Interviewer: The target is a RelE/ParE family toxin from a type II toxin-antitoxin system of Prevotellaceae.

Its sequence is: MEIKTDALFKKEIKKCIEYALQEFGLKTARKWQTQYKEIKRLLEFMPKRYPIVAHFRNETMEFRGATIMKNFKIIYFYNEEKDIIWLVDLWDLRQDPRKLNIRARRIERKDYH

The starting antibody Fv is: VH: QVQLQESGPGLVKPSETLSLTCTVSGFLDKLAKWHWVRQAPGKGLEWLGVITASGYTMYNTPFTSRLTISVDTSKNQFSLKLSSVTAADTAVYYCARQYYGAFDHWGQGTLVTVSS VL: EIVLTQSPDFQSVTPKEKVTITCRASQSISRSLHWYQQKPDQSPKLLIKHASTLQSGIPSRFSGSGSGTDFTLTINSLEAEDAATYYCQQIEGMPLTFGQGTKLEIK

All structures and outcomes here are a model's predictions rather than measurements, so real binding may differ.

With each chain numbered sequentially, the first mutation is L to K at VH position 31, in CDR-H1, where leucine makes a backbone-to-backbone hydrogen bond with target M1. Does it improve predicted binding, or is it a liability?

Designer: It improves predicted binding and becomes the template. Lysine keeps the backbone bond and rests against target E2, whose negative charge probably suits it. VH Y56 also picks up target E44 and VH Y100 picks up target D83, though VL S32 loses its hydrogen bond to target E80 and VL E92 lets go of target K48.

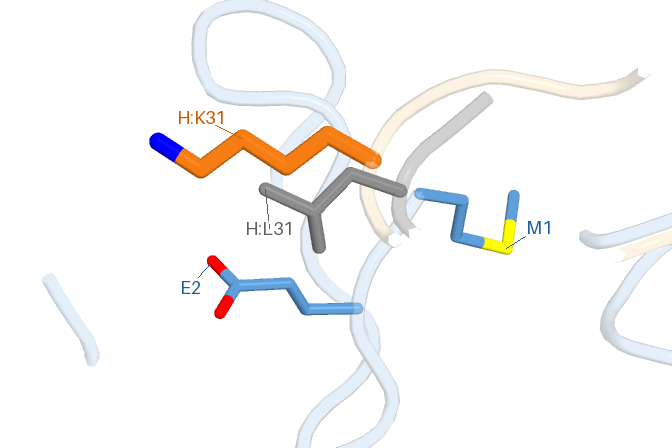
L to K at VH position 31, with the old side chain gray, the new one orange, and target M1 and E2 blue. Here and below, any dashes link polar atoms that lie close in one sampled model; the text goes by what most predictions agree on, which may be fewer bonds.

Interviewer: In CDR-H2, VH Y56 lies against target K37, R41, E44 and F45. Could Y to N at position 56 give a tighter hold?

Designer: Yes, a tighter hold is predicted, and this variant is the new template. Asparagine gives up K37, stays against R41 and F45, and hydrogen-bonds to E44, which may be worth more than the ring's broad contact. Salt bridges also appear from VH K31 to target E2 and from VL E92 to target K48.

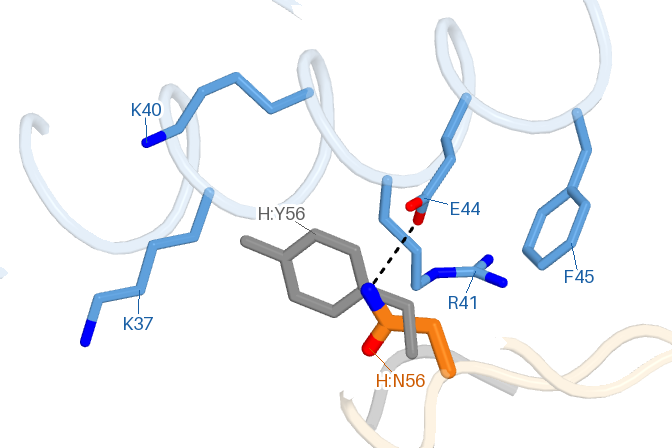
Y to N at VH position 56, with target K37, K40, R41, E44 and F45.

Interviewer: VL S30, in CDR-L1, only grazes target K48. Does the variant with S to D at position 30 hold on more tightly?

Designer: Seemingly not; its modelled grip stays similar, so the template keeps serine. Aspartate forms a salt bridge with K48, but that lysine already pairs with VL E92, so another acid may add little.

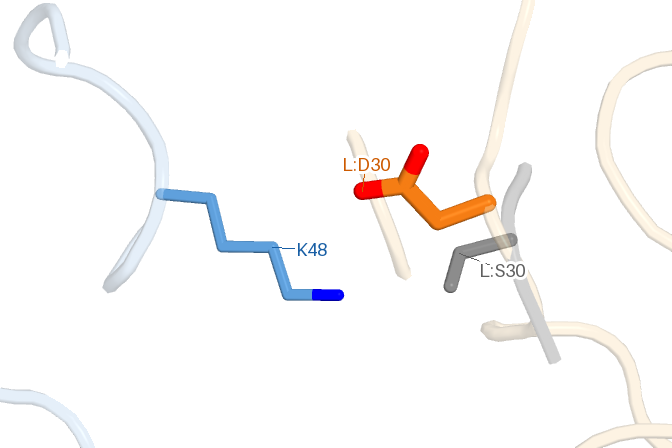
S to D at VL position 30, with target K48.

Interviewer: VH T52, in CDR-H2, touches target E44 and F45. How does T to R at position 52 compare with the template in affinity?

Designer: It is predicted to outperform the template, and replaces it. Arginine stays against F45, forms a salt bridge with E44, and reaches target M1, touching it and hydrogen-bonding to its backbone. VH K33 trades contact with F45 for M1. Length and a positive tip probably let arginine link the target's N-terminus to the helix carrying E44.

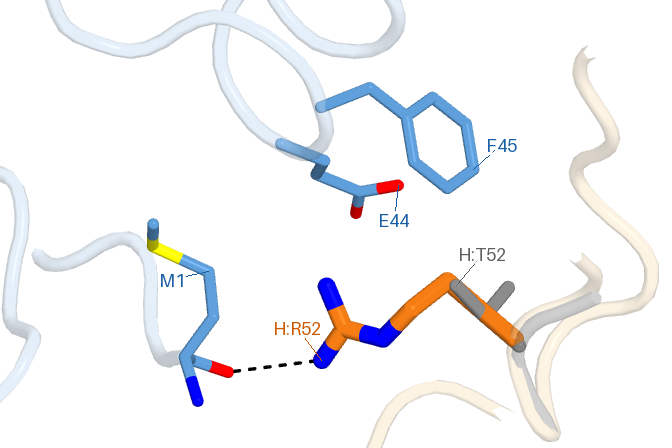
T to R at VH position 52, with target M1, E44 and F45.

Interviewer: VH V50, also in CDR-H2, sits against target F45. Does V to F at position 50 help binding, or is it a liability?

Designer: It's predicted to be a severe liability, so valine stays. The model cannot place this variant reliably, leaving its contacts unknown. The larger ring may crowd F45, which other binder residues already surround.

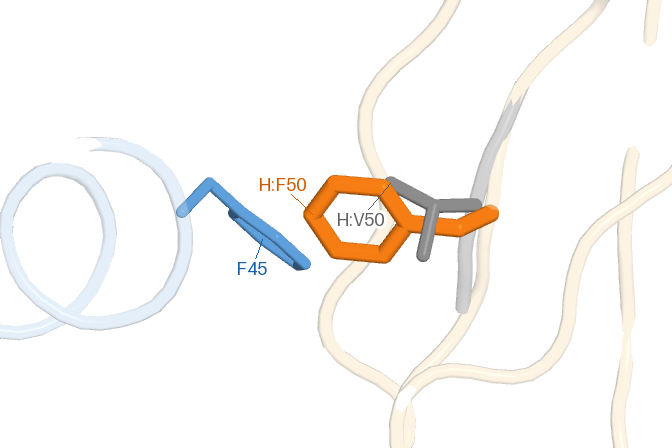
V to F at VH position 50, overlaid on the template's pose, with target F45.

Interviewer: VH R52 engages target M1, E44 and F45. Could R to L at position 52 tighten the hold?

Designer: No, the expected hold is looser, and arginine stays. Leucine touches E44 and F45 but cannot supply the salt bridge or the hydrogen bond to M1, which likely explains the drop. VH K31 also loses its bridge to target E2, and VH K33 its contact with M1.

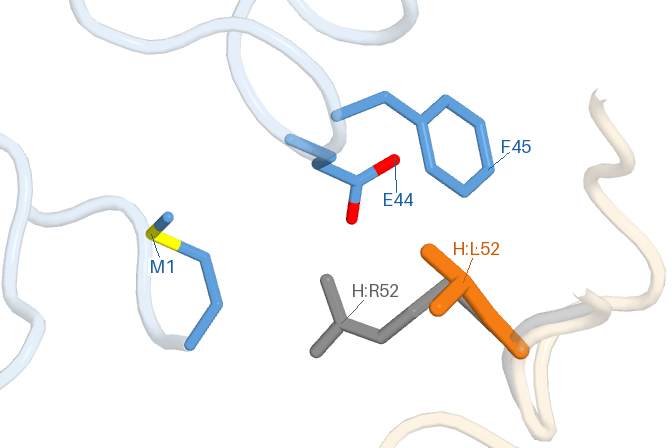
R to L at VH position 52, with target M1, E44 and F45.

Interviewer: VH N56 touches target R41 and F45 and hydrogen-bonds to E44. Does the variant with N to K at position 56 grip more tightly?

Designer: Seemingly not; its predicted grip loosens sharply, and it is dropped. No dependable arrangement emerges. Lysine might look like a partner for E44, but it may be too long, or be repelled by R41.

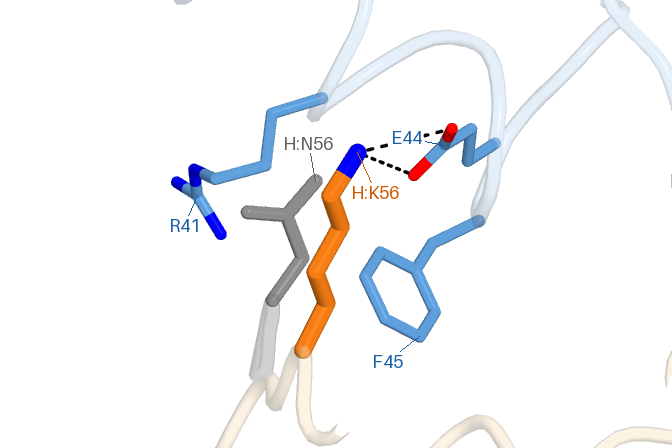
N to K at VH position 56, with target R41, E44 and F45.

Interviewer: In CDR-H3, VH Y100 leans on target K82 and D83. How does Y to H at position 100 compare with the template?

Designer: It matches it closely in computed affinity, so tyrosine remains. Histidine keeps only D83, suggesting that contact with K82 contributes little.

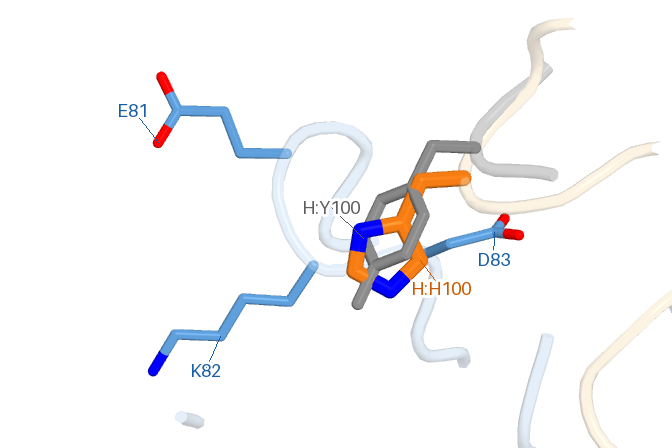
Y to H at VH position 100, with target E81, K82 and D83.

Interviewer: Back at VH R52, which bonds to target M1 and E44 and touches F45, does R to F at position 52 improve binding or harm it?

Designer: It harms predicted binding greatly and is set aside. There is no trustworthy complex to inspect, but a rigid, uncharged ring cannot reproduce arginine's polar bonds and may fit poorly.

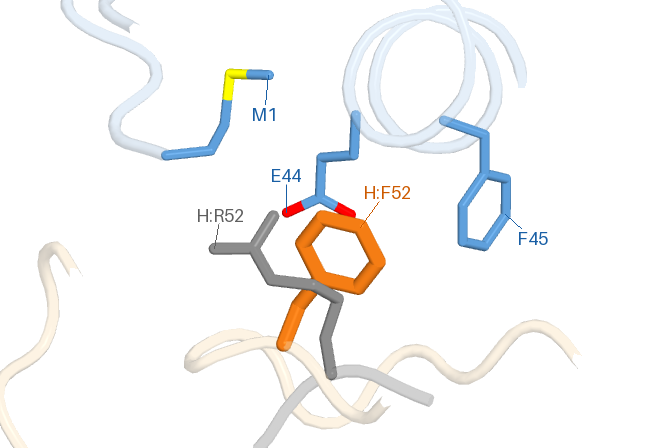
R to F at VH position 52, with target M1, E44 and F45.

Interviewer: Could R to I at VH position 52, replacing the same arginine beside target M1, E44 and F45, give a tighter hold?

Designer: No, a far looser one is predicted, so the template stands. Isoleucine touches only F45, while VH K31 loses its bridge to target E2 and VH K33 its contact with M1. The missing polar bonds probably matter, and unlike leucine, isoleucine loses E44 altogether.

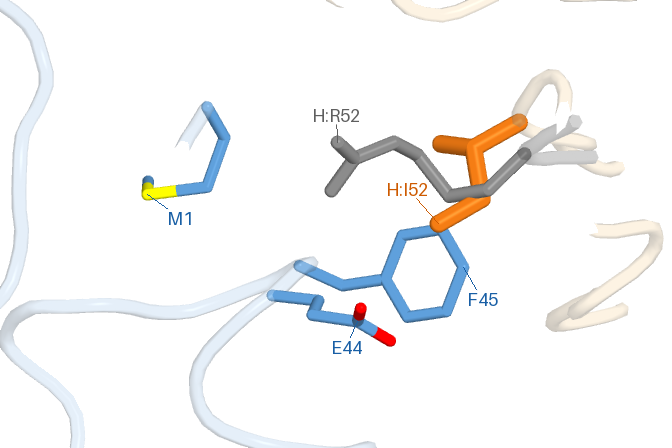
R to I at VH position 52, with target M1, E44 and F45.

Interviewer: VL E92, in CDR-L3, has a salt bridge with target K48. Does the variant with E to W at position 92 hold on more firmly?

Designer: Seemingly not; its computed grip is much weaker, and glutamate stays. Its placement is uncertain, but exchanging K48's charge partner for a bulky ring is a plausible cause.

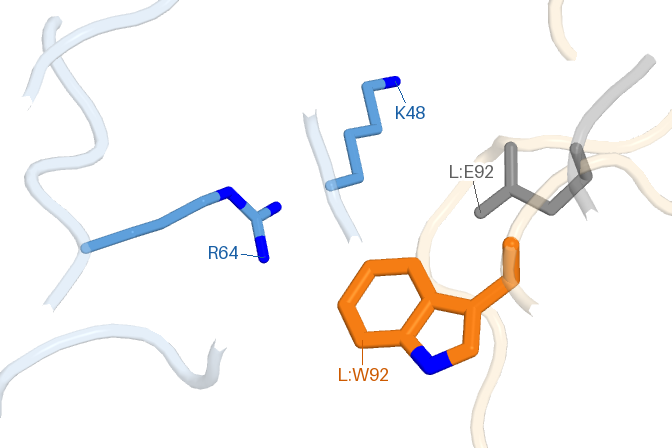
E to W at VL position 92, with target K48 and R64.

Interviewer: How does Y to K at VH position 100, where tyrosine meets target K82 and D83, measure up to the template?

Designer: Their predicted affinities are close, and the template is unchanged. Lysine only brushes target E81, K82 and D83, so close contact with this patch seems dispensable.

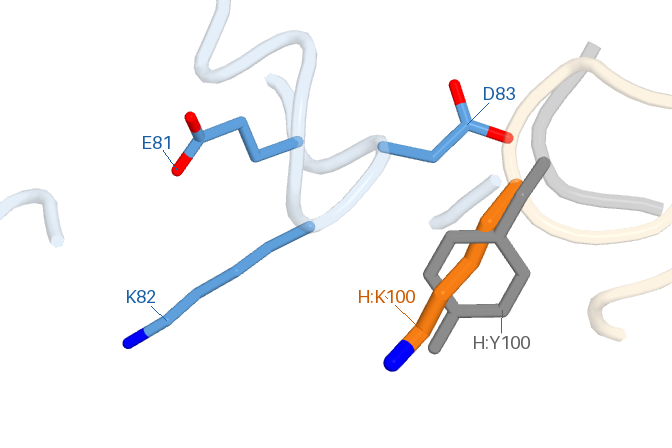
Y to K at VH position 100, with target E81, K82 and D83.

Interviewer: VL S32, in CDR-L1, makes only faint contact with target K48. Is S to D at position 32 an improvement or a liability?

Designer: A large liability in the prediction, so serine is kept. The model settles on no convincing complex, so contacts cannot explain it. One possibility is repulsion from target E80, which this serine bonds to in the starting design.

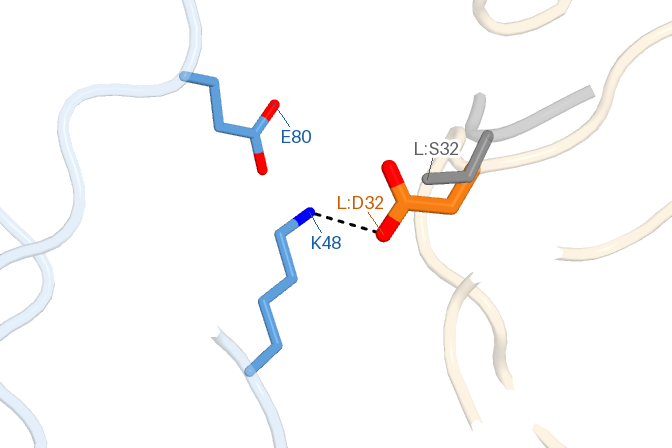
S to D at VL position 32, with target K48 and E80.

Interviewer: Could R to Y at VH position 52 hold the target more tightly than arginine does through target M1, E44 and F45?

Designer: No, the modelled hold is far looser, and arginine remains. As with phenylalanine, no reliable placement is found. A hydroxyl apparently cannot make up for the lost charge and flexibility.

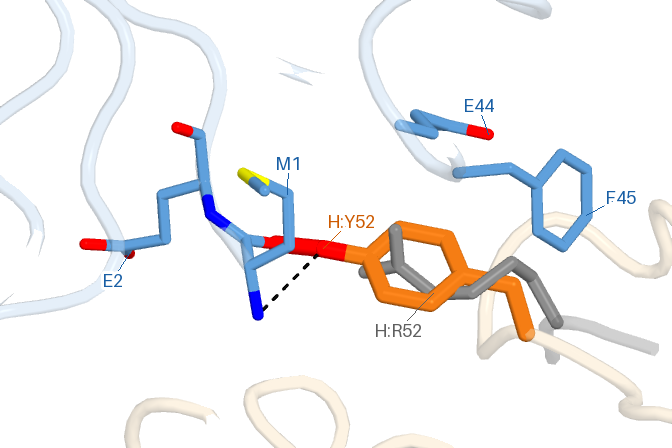
R to Y at VH position 52, with target M1, E2, E44 and F45.

Interviewer: VH K31 bonds to the backbone of target M1 and lies against E2, forming a salt bridge. Does the variant with K to G at position 31 grip more tightly?

Designer: Seemingly not; its predicted grip loosens, so lysine stays. Glycine keeps the backbone bond but loses E2, supporting the idea that lysine's advantage comes from its side chain.

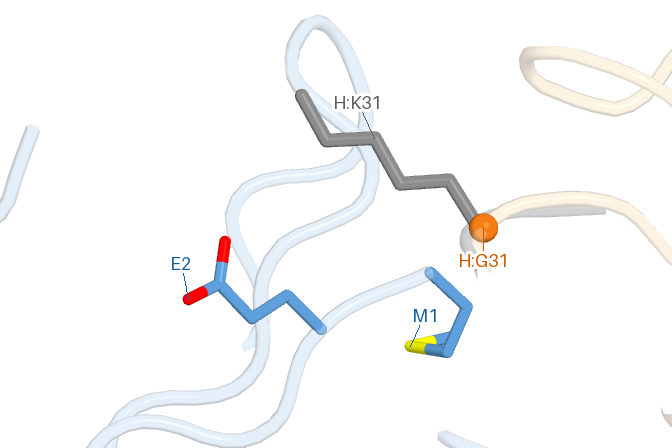
K to G at VH position 31, with target M1 and E2.

Interviewer: How does N to Q at VH position 56 compare with the template, whose asparagine touches target R41 and F45 and hydrogen-bonds to E44?

Designer: It falls short in expected affinity and is not kept. Glutamine retains R41 and F45 but misses the bond to E44, probably because the extra carbon misplaces its amide.

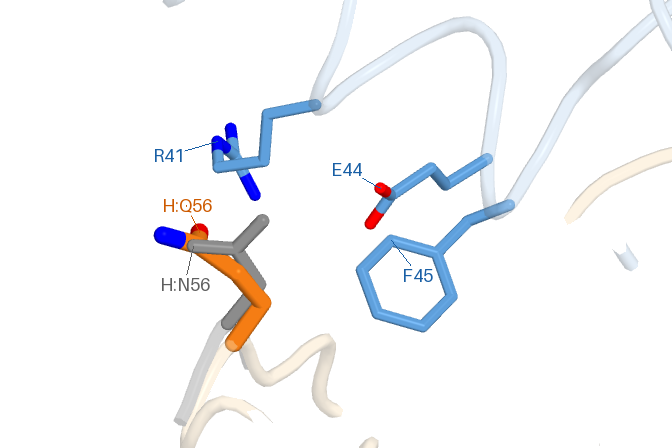
N to Q at VH position 56, with target R41, E44 and F45.

Interviewer: Which design comes out best overall?

Designer: The one with L to K at position 31, T to R at position 52 and Y to N at position 56, all in VH. It is predicted to bind far better than the start, with a confidently modelled interface.

Its sequence is: VH: QVQLQESGPGLVKPSETLSLTCTVSGFLDKKAKWHWVRQAPGKGLEWLGVIRASGNTMYNTPFTSRLTISVDTSKNQFSLKLSSVTAADTAVYYCARQYYGAFDHWGQGTLVTVSS VL: EIVLTQSPDFQSVTPKEKVTITCRASQSISRSLHWYQQKPDQSPKLLIKHASTLQSGIPSRFSGSGSGTDFTLTINSLEAEDAATYYCQQIEGMPLTFGQGTKLEIK

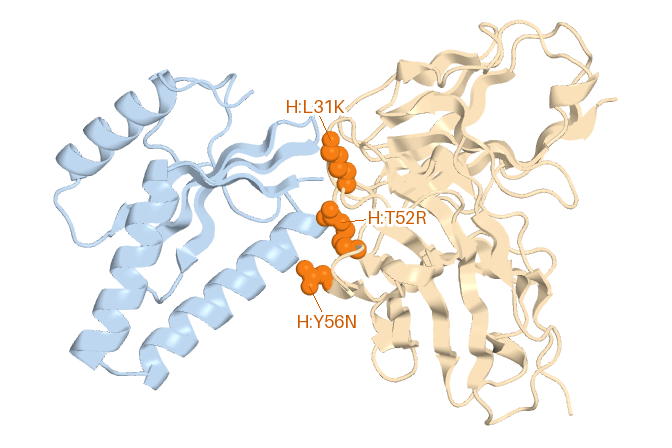
The whole final complex, with the target pale blue, the binder pale orange, and side chains that differ from the start as orange spheres.

Interviewer: What does this target want from a binder?

Designer: The predictions favor well-placed polar partners for target M1, E2 and E44. That means lysine at VH 31 for E2, arginine at VH 52 to span M1 and E44, and asparagine's short amide at VH 56 for E44. Beside these, VH V50, VH M58 and VL M94 give target F45 a hydrophobic surround, with the methionines also covering target M46. VH K33 bonds to the backbone of target E44, and the backbone of VH T57 to target R41, though these positions and the methionines are untested. Glutamate at VL 92 pairs with target K48, while VH 100 and VL 30 tolerate the mutations tried without gain.

The predictions argue against hydrophobic or aromatic replacements at VH 52, longer side chains at VH 56, glycine at VH 31, bulky rings at VH 50 or VL 92, and aspartate at VL 32.